Substitutions in a minibinder against a gamma-butyrobetaine hydroxylase-like domain

The binder covered two stretches of strand and their adjoining loops on the target, a gamma-butyrobetaine hydroxylase-like N-terminal domain-containing protein from Myxococcota. All structures and effects on binding described here were a computational model's estimates, presumably reasonable but never measured.

Target sequence: MAQDPRTTPTQVKAPHGARVMEIHWADGHRGVLPHEILRGYCPCAHCQGHGGTINFVPGGNEDIREIEQVGNYALQFTWGDRHDSGIYTFRYLRSLCQCDECKPQFQPPRSK

Starting binder, 63 residues: SPHFLMLKGGYSVYFTPLNEEEDDDDEEYKKLWNQMSEEDKKEVLEFMKENNLKIIKIKKIPP

Folding the sequences together gives this model.
């Protein structure tokens, strides 16, 4: 099946000091993902529990030590406190975008 | 600060900012670089120039 260009990433940039990850999508959208948003919406079971709702969870370390691509479908982050159990699908990452176009319409994701 | 580029040929290329230290070892990624299309290589080189980066690793991503 052809990949959806809205969730097909082409590049990831996480410049130091900016505390924002940029992710560019094949549909031309330039996504903006603050470290706070990425960490607070970590999808792992420890952060979100097993209940099925997704909530912002404050208090985690927001420094990104490493980003690794997982298969052709996701990213994994290693945070400054070594938390690394979240697997963020590209669909999930797209749903977290905080660029000027996305932020006014942002709602917490309904599912991982 | 990680930067990486995900290419149409199924390669992901990882970068670090340029610095004055140089690693003279044969880099394992050169074999994968040689397998990449000329279009993908051009995109990588432009990205490196625009962002002052050097390659540290290349991965072939299975479909």
């Amino acid at each position: 099946m052809a990949q959806d260009p809205r969730t097909t990433p082409t590049q990831v940039k996480a410049p130091h000091g900016a505390r924002v990850m940029e992710i560019h999508w094949a549909d031309g959208h330039r996504g903006v993902l603050p470290h706070e948003i990425l960490r607070g919406y970590c999808p792992c079971a420890h952060c979100q529990g097993h209940g099925g709702t997704i909530n912002f969870v404050p208090g985690g370390n927001e420094d990104i030590r490493e980003i690794e691509q997982v298969g052709n479908y996701a990213l994994q982050f290693t945070w400054g406190d070594r938390h690394d159990s979240g697997i963020y699908t590209f669909r999930y990452l797209r749903s977290l975008c905080q660029c000027d176009e996305c932020k006014p319409q942002f709602q917490p994701p309904r599912s991982k | 600060s990680p930067h990486f580029l995900m290419l149409k040929g199924g390669y992901s290329v990882y970068f670090t900012p340029l610095n004055e230290e140089e690693d003279d070892d044969d880099e394992e990624y050169k074999k994968l670089w040689n397998q990449m299309s000329e279009e993908d290589k051009k995109e990588v080189l432009e990205f490196m120039k625009e962002n002052n980066l050097k390659i540290i690793k290349i991965k072939k991503i299975p479909p």

The binder's first strand paired with the backbone of target Thr10, Val12 and Ala14. Its second and third strands met target Glu68, Gln69 and Asn72, while its second helix lay over target Gln11 and Lys13. Each mutant was made from, and compared with, the best binder so far, called the reference.

Mutant 1. The p.Ser12Gln mutant's predicted grip on the target was far looser than before. Binder Ser12, in the second strand, had hydrogen-bonded to target Gln69, whereas the mutant could not be placed reliably. Glutamine can also form hydrogen bonds, but may have been too long for this site.

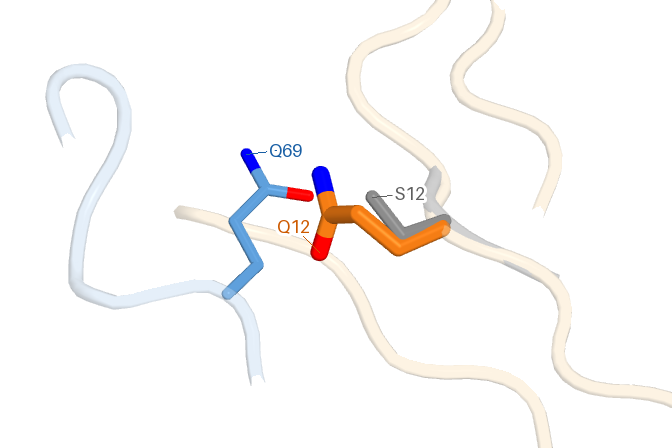
Binder p.Ser12Gln overlaid on the reference pose, with the old side chain gray, the new one orange and target Gln69 blue. Here and below, any dashes link polar atoms that lie close in one sampled model; the text goes by what most predictions agree on, which may be fewer bonds.

Mutant 2. The pair p.Met6Tyr and p.Ile61His was flagged for a large fall in predicted affinity. Binder Met6 had rested against target Pro9, Thr10 and Gln69, and third-strand Ile61 against target Gln69 and Asn72. With rings at both positions, no dependable complex emerged, and the two effects could not be separated.

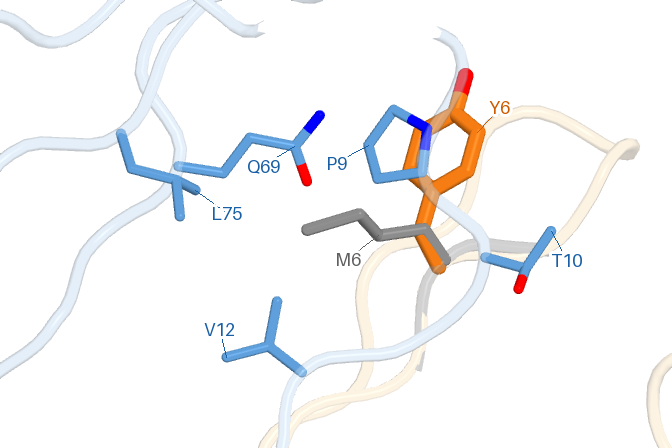
Binder p.Met6Tyr overlaid on the reference pose, near target Pro9, Thr10 and Gln69.

Mutant 3. As far as predicted binding went, p.Ile61Thr was detrimental. The binder's placement became uncertain. Smaller and more polar than isoleucine, threonine probably covered target Gln69 and Asn72 less well.

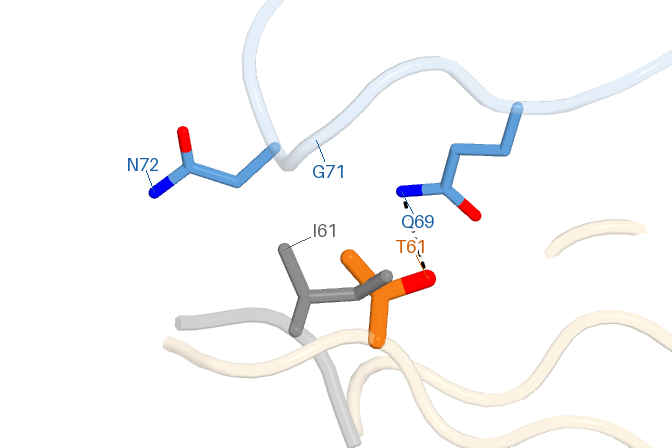
Binder p.Ile61Thr with target Gln69, Gly71 and Asn72.

Mutant 4. Following p.Pro2Gln, the modelled complex was more stable, and this mutant became the reference. Binder Gln2 kept the backbone hydrogen bond to target Ala14 and the contacts with Glu66 and Ile67, while trading packing against Ala14 for a hydrogen bond to the Ile67 backbone. Either that bond or relief from proline's rigidity could have helped.

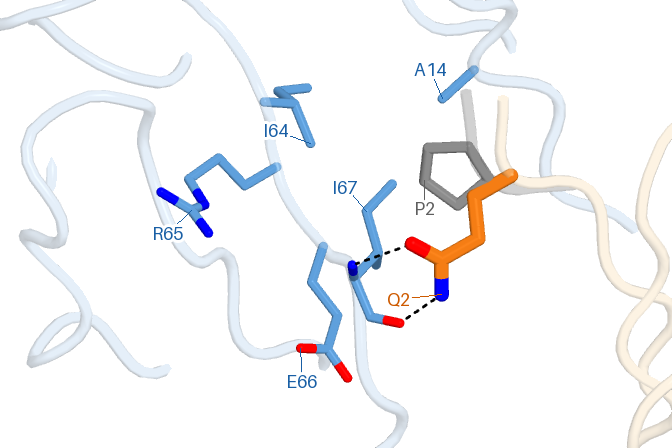
Binder p.Pro2Gln with target Ala14, Glu66 and Ile67.

Mutant 5. The substitution p.His3Tyr was classed as affinity-enhancing in the prediction and was carried forward. Both first-strand residues lay against target Lys13 and Pro15, and binder Ser1 lost its contact with Pro15. The larger ring may have covered these residues' nonpolar parts better, although no new contact explained the gain.

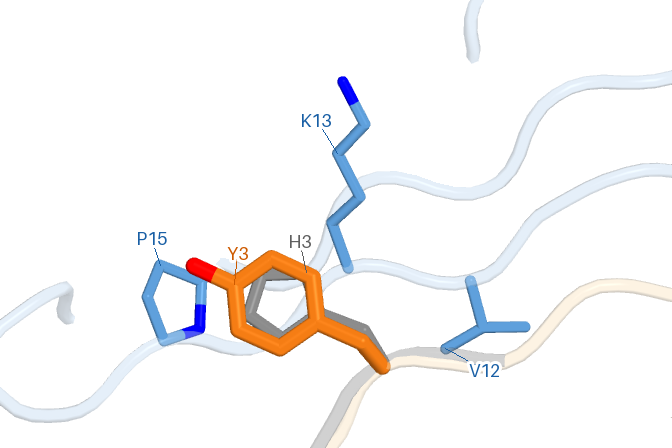
Binder p.His3Tyr with target Val12, Lys13 and Pro15.

Mutant 6. Relative to the reference, p.Tyr3Gln with p.Leu5Met made the predicted interaction weaker. Binder Gln3 still reached target Lys13 but no longer Pro15. Where Leu5 had packed against target Gln11, Met5 only grazed Thr10 and Gln11. Either flexible replacement could have loosened the first strand's fit.

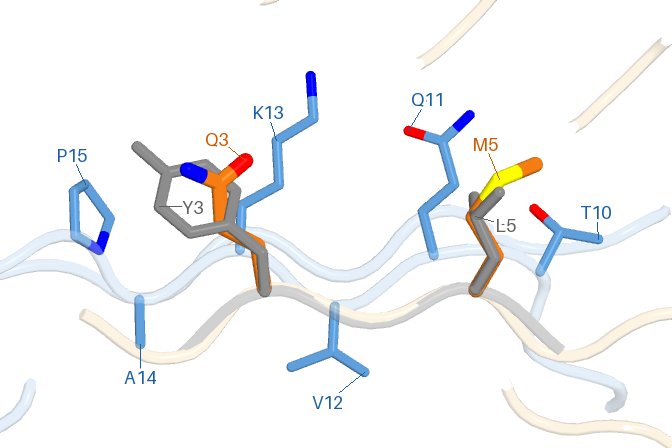
Binder p.Tyr3Gln and p.Leu5Met with target Thr10, Gln11, Lys13 and Pro15.

Mutant 7. With p.Phe4Ser and p.Ser12Leu, the computed hold on the target was much looser, and no trustworthy arrangement was found. Binder Phe4 had occupied a hydrophobic patch formed by target Val12, Ile67 and Leu75. Serine offered that patch little, and leucine lacked Ser12's hydroxyl for target Gln69, so both were plausible causes.

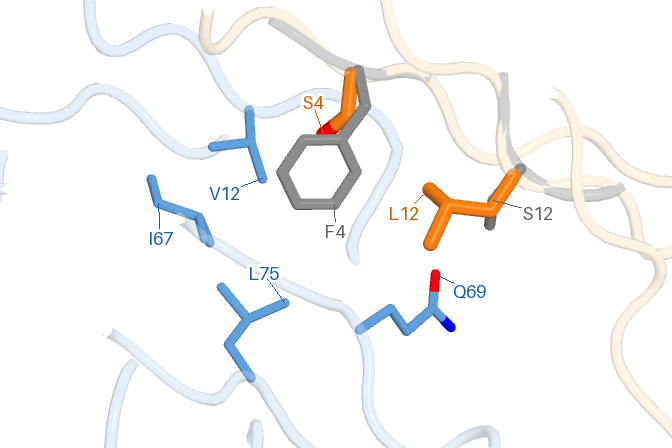
Binder p.Phe4Ser and p.Ser12Leu overlaid on the reference pose, near target Val12, Ile67, Gln69 and Leu75.

Mutant 8. For p.Phe47Ile, predicted affinity went down. Binder Phe47, in the second helix, had spanned target Gln11 and Lys13, whereas isoleucine merely brushed Gln11, probably for lack of reach. Binder Tyr3 gained a hydrogen bond to Gln11 and ceded its contact with target Pro15 to binder Ser1.

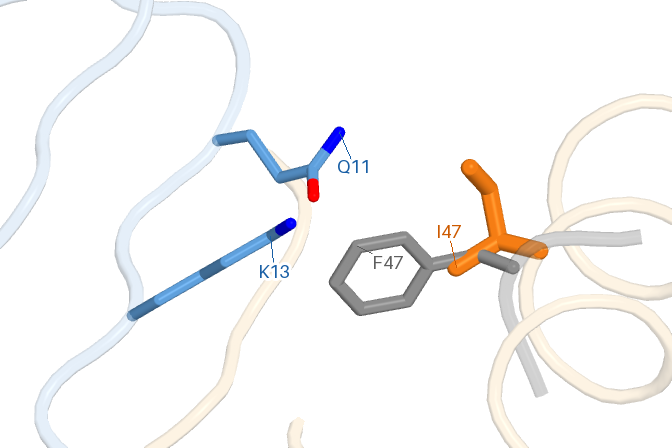
Binder p.Phe47Ile with target Gln11 and Lys13.

Mutant 9. In terms of expected binding, p.Gln2Gly was about neutral, and the reference kept Gln2. Glycine preserved the backbone bond to target Ala14 but lost the packing against Glu66 and Ile67. This suggested that the earlier gain owed more to removing proline than to glutamine's side chain.

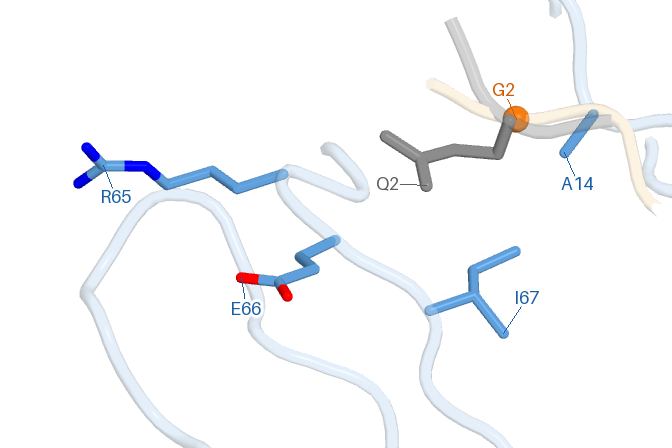
Binder p.Gln2Gly with target Ala14, Glu66 and Ile67.

Mutant 10. After p.Leu5Thr and p.Ser12Asp, the complex was predicted to be far less stable, and its geometry was unresolved. Threonine may have covered target Gln11 less well than leucine. Aspartate, replacing a hydrogen-bond partner of target Gln69, may have been repelled by neighbouring Glu68. Neither effect was isolated.

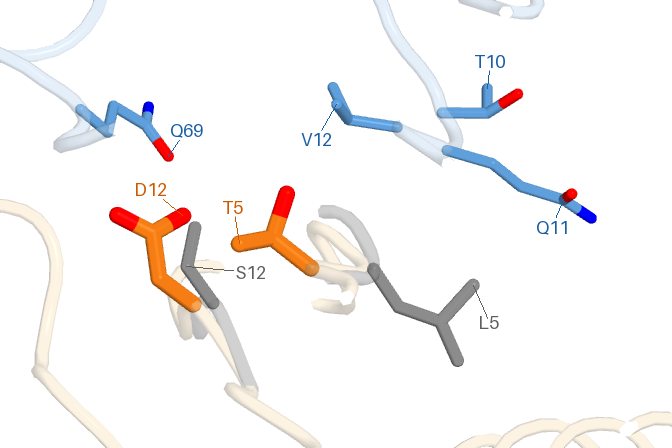
Binder p.Leu5Thr and p.Ser12Asp overlaid on the reference pose, near target Gln11 and Gln69.

Mutant 11. The loop substitutions p.Ser1Pro and p.Pro62Ala were together predicted to be roughly affinity-neutral and were not retained. Binder residue 1 left target His16 and skimmed Glu66 and Ile67, while binder Gln2 moved the opposite way, hydrogen-bonding to His16 and perhaps compensating. Binder residue 62 lost a faint contact with target Asn72, and Phe4 lost contact with target Leu75.

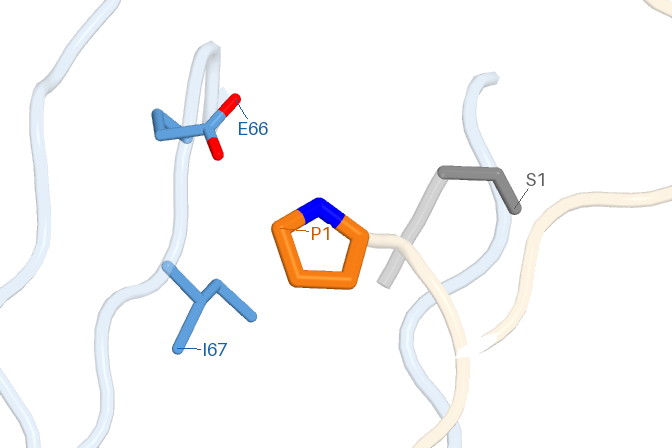
Binder p.Ser1Pro near target Glu66 and Ile67, with the old binder overlaid on the new pose.

Mutant 12. Compared with the reference, p.Lys59Arg left the modelled interaction neither clearly stronger nor weaker, and Lys59 stayed. Both side chains formed a salt bridge from the third strand to target Glu68, suggesting that either positive group could serve.

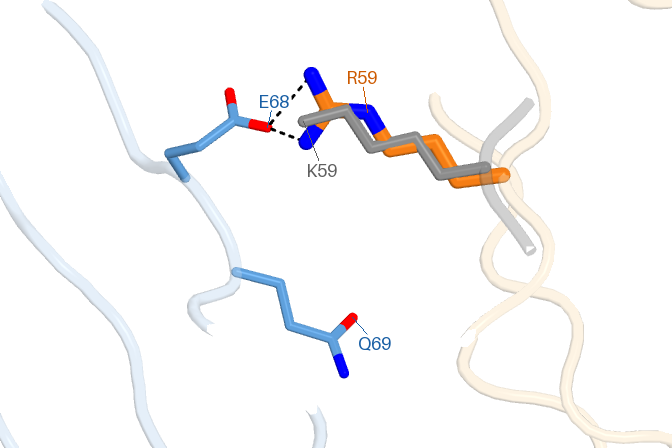
Binder p.Lys59Arg with target Glu68 and Gln69.

Mutant 13. The mutant carrying p.Leu5Glu and p.Phe47Arg had a far looser predicted grip. Binder Glu5 made only glancing contact with target Thr10 and Gln11, and Arg47 reached target Gln11 but no longer Lys13. Charged side chains probably substituted poorly for the nonpolar cover here, although their individual shares were unknown.

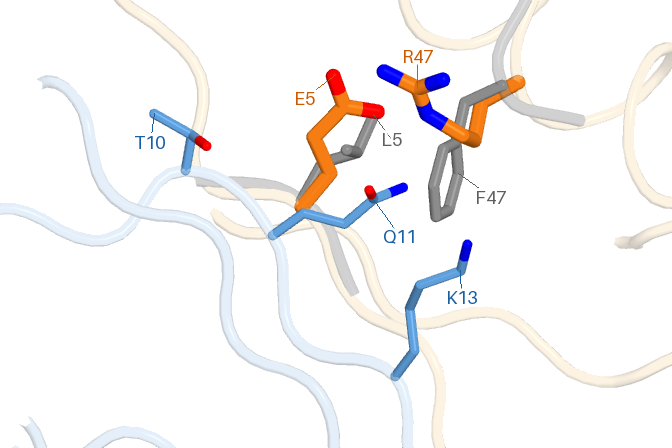
Binder p.Phe47Arg and p.Leu5Glu with target Thr10, Gln11 and Lys13.

Mutant 14. The reversion p.Gln2Pro registered a drop in computed affinity. Proline kept the backbone bond to target Ala14 but leaned on Ala14 and His16 instead of Glu66 and Ile67. Because glycine had lost those same contacts harmlessly, proline's constrained backbone was the likelier cause.

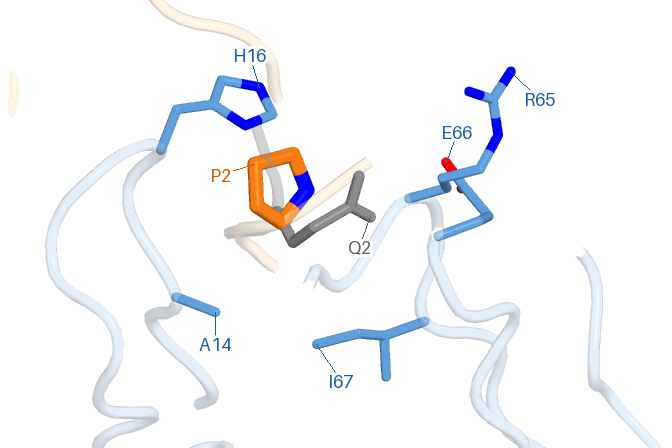
Binder p.Gln2Pro with target Ala14, His16, Glu66 and Ile67.

Mutant 15. For predicted binding, p.Ser1Leu with p.Asn51Gln was detrimental. Binder Ser1 had packed against and hydrogen-bonded to target His16, whereas leucine made only marginal contacts. Binder residue 51 scarcely reached target Lys13 before or after, which pointed to position 1 without proving it responsible.

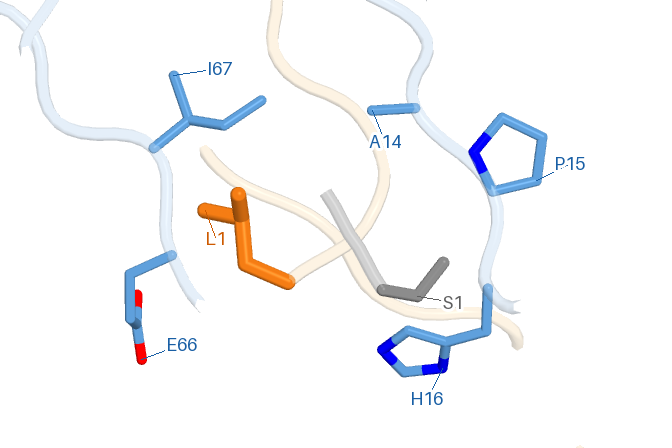
Binder p.Ser1Leu with target Ala14, His16, Glu66 and Ile67.

Mutant 16. Following p.Met6Tyr and p.Pro62Lys, the modelled complex was about equally stable, and neither was kept. Binder Tyr6 retained most of methionine's contacts, losing target Val12 but adding a hydrogen bond to Gln69, while Lys62 made no lasting contact. Binder Ser1 took over target Glu66 and Ile67 from Gln2, and Phe4 shifted from target Leu75 to Gln69. This tolerance of tyrosine implicated p.Ile61His in mutant 2, although the backgrounds differed.

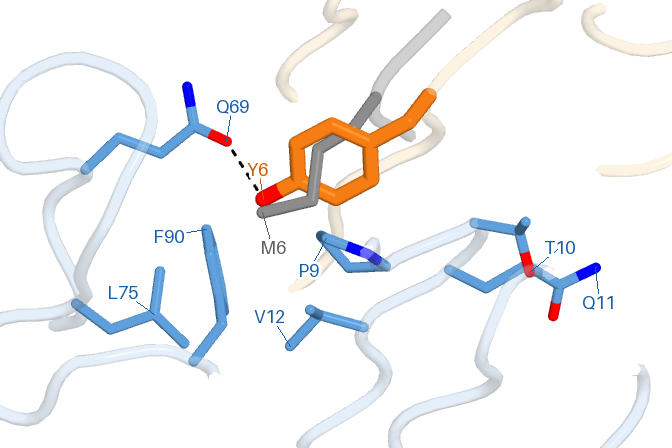
Binder p.Met6Tyr with target Pro9, Thr10, Val12 and Gln69.

Mutant 17. The combination of p.Phe4Ile and p.Ser12Thr was predicted to be affinity-enhancing and became the reference. Binder Ile4 kept the backbone bond to target Val12 and the packing against Val12 and Ile67, but lost Leu75. Binder Thr12 still hydrogen-bonded to target Gln69, and Ser1 regained target Pro15. The contacts did not clearly explain the gain. Both new residues are beta-branched and may have steadied their strands, but neither could be credited alone.

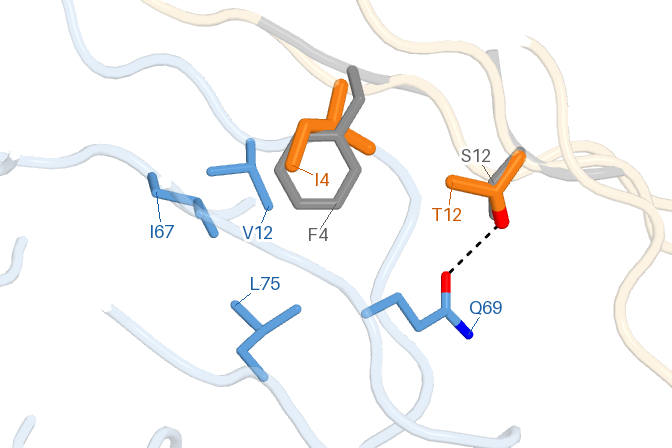
Binder p.Phe4Ile and p.Ser12Thr with target Val12, Ile67, Gln69 and Leu75.

Mutant 18. Relative to the reference, p.Gln2Trp with p.Leu5Asn made the predicted interaction far weaker, leaving no credible placement. Binder Gln2 had engaged target Ile67, and Leu5 had covered target Gln11. Tryptophan's bulk, asparagine's polarity and poor fit to strands, or both substitutions together could have been responsible.

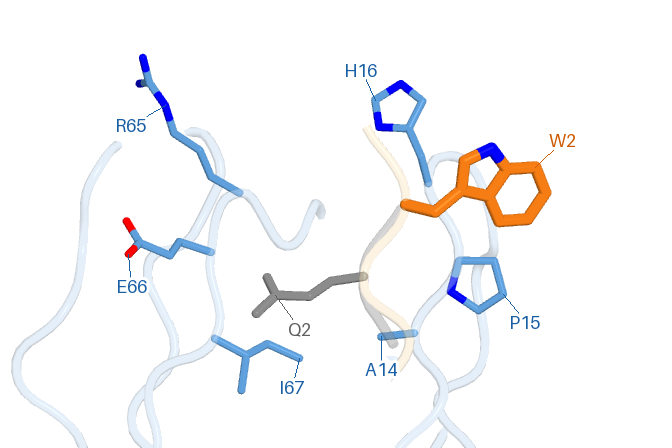
Binder p.Gln2Trp with target Ala14, His16, Glu66 and Ile67.

The best design overall was mutant 17, which carried p.Pro2Gln, p.His3Tyr, p.Phe4Ile and p.Ser12Thr. Its predicted binding was far better than the starting binder's, and its interface was modelled with confidence.

Final binder: SQYILMLKGGYTVYFTPLNEEEDDDDEEYKKLWNQMSEEDKKEVLEFMKENNLKIIKIKKIPP

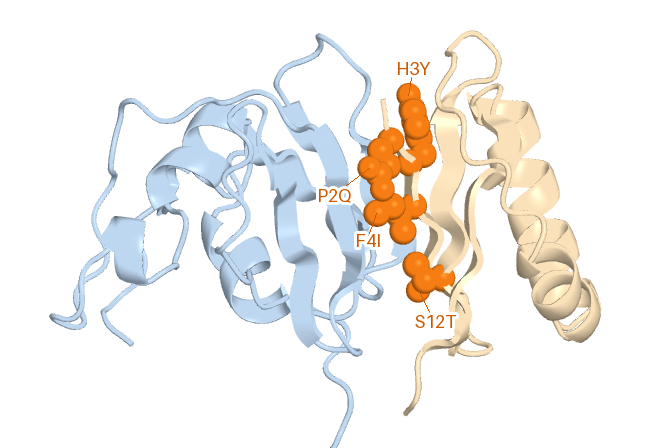
The whole final complex, with the target pale blue, the binder pale orange and side chains differing from the start as orange spheres.

Overall, the predictions favored a binder strand paired with target Thr10, Val12 and Ala14. It carried glutamine or glycine at position 2, tyrosine at 3, a hydrophobic residue such as isoleucine at 4 against target Val12 and Ile67, and methionine or possibly tyrosine at 6. Binder Leu5 and Phe47 supplied nonpolar cover for target Gln11, with Phe47 also reaching Lys13. Across the site, the favored designs offered target Gln69 a small hydroxyl side chain at 12 and isoleucine at 61. They met target Glu68 with a positive residue at 59, alongside binder Tyr14 and Lys57, which were never varied.

The predictions disfavored proline at binder position 2, glutamine at 12, isoleucine at 47 and threonine at 61. On the weaker evidence of paired substitutions, they also argued against leucine at 1, serine at 4, leucine or aspartate at 12, arginine at 47, histidine at 61 and replacing Leu5.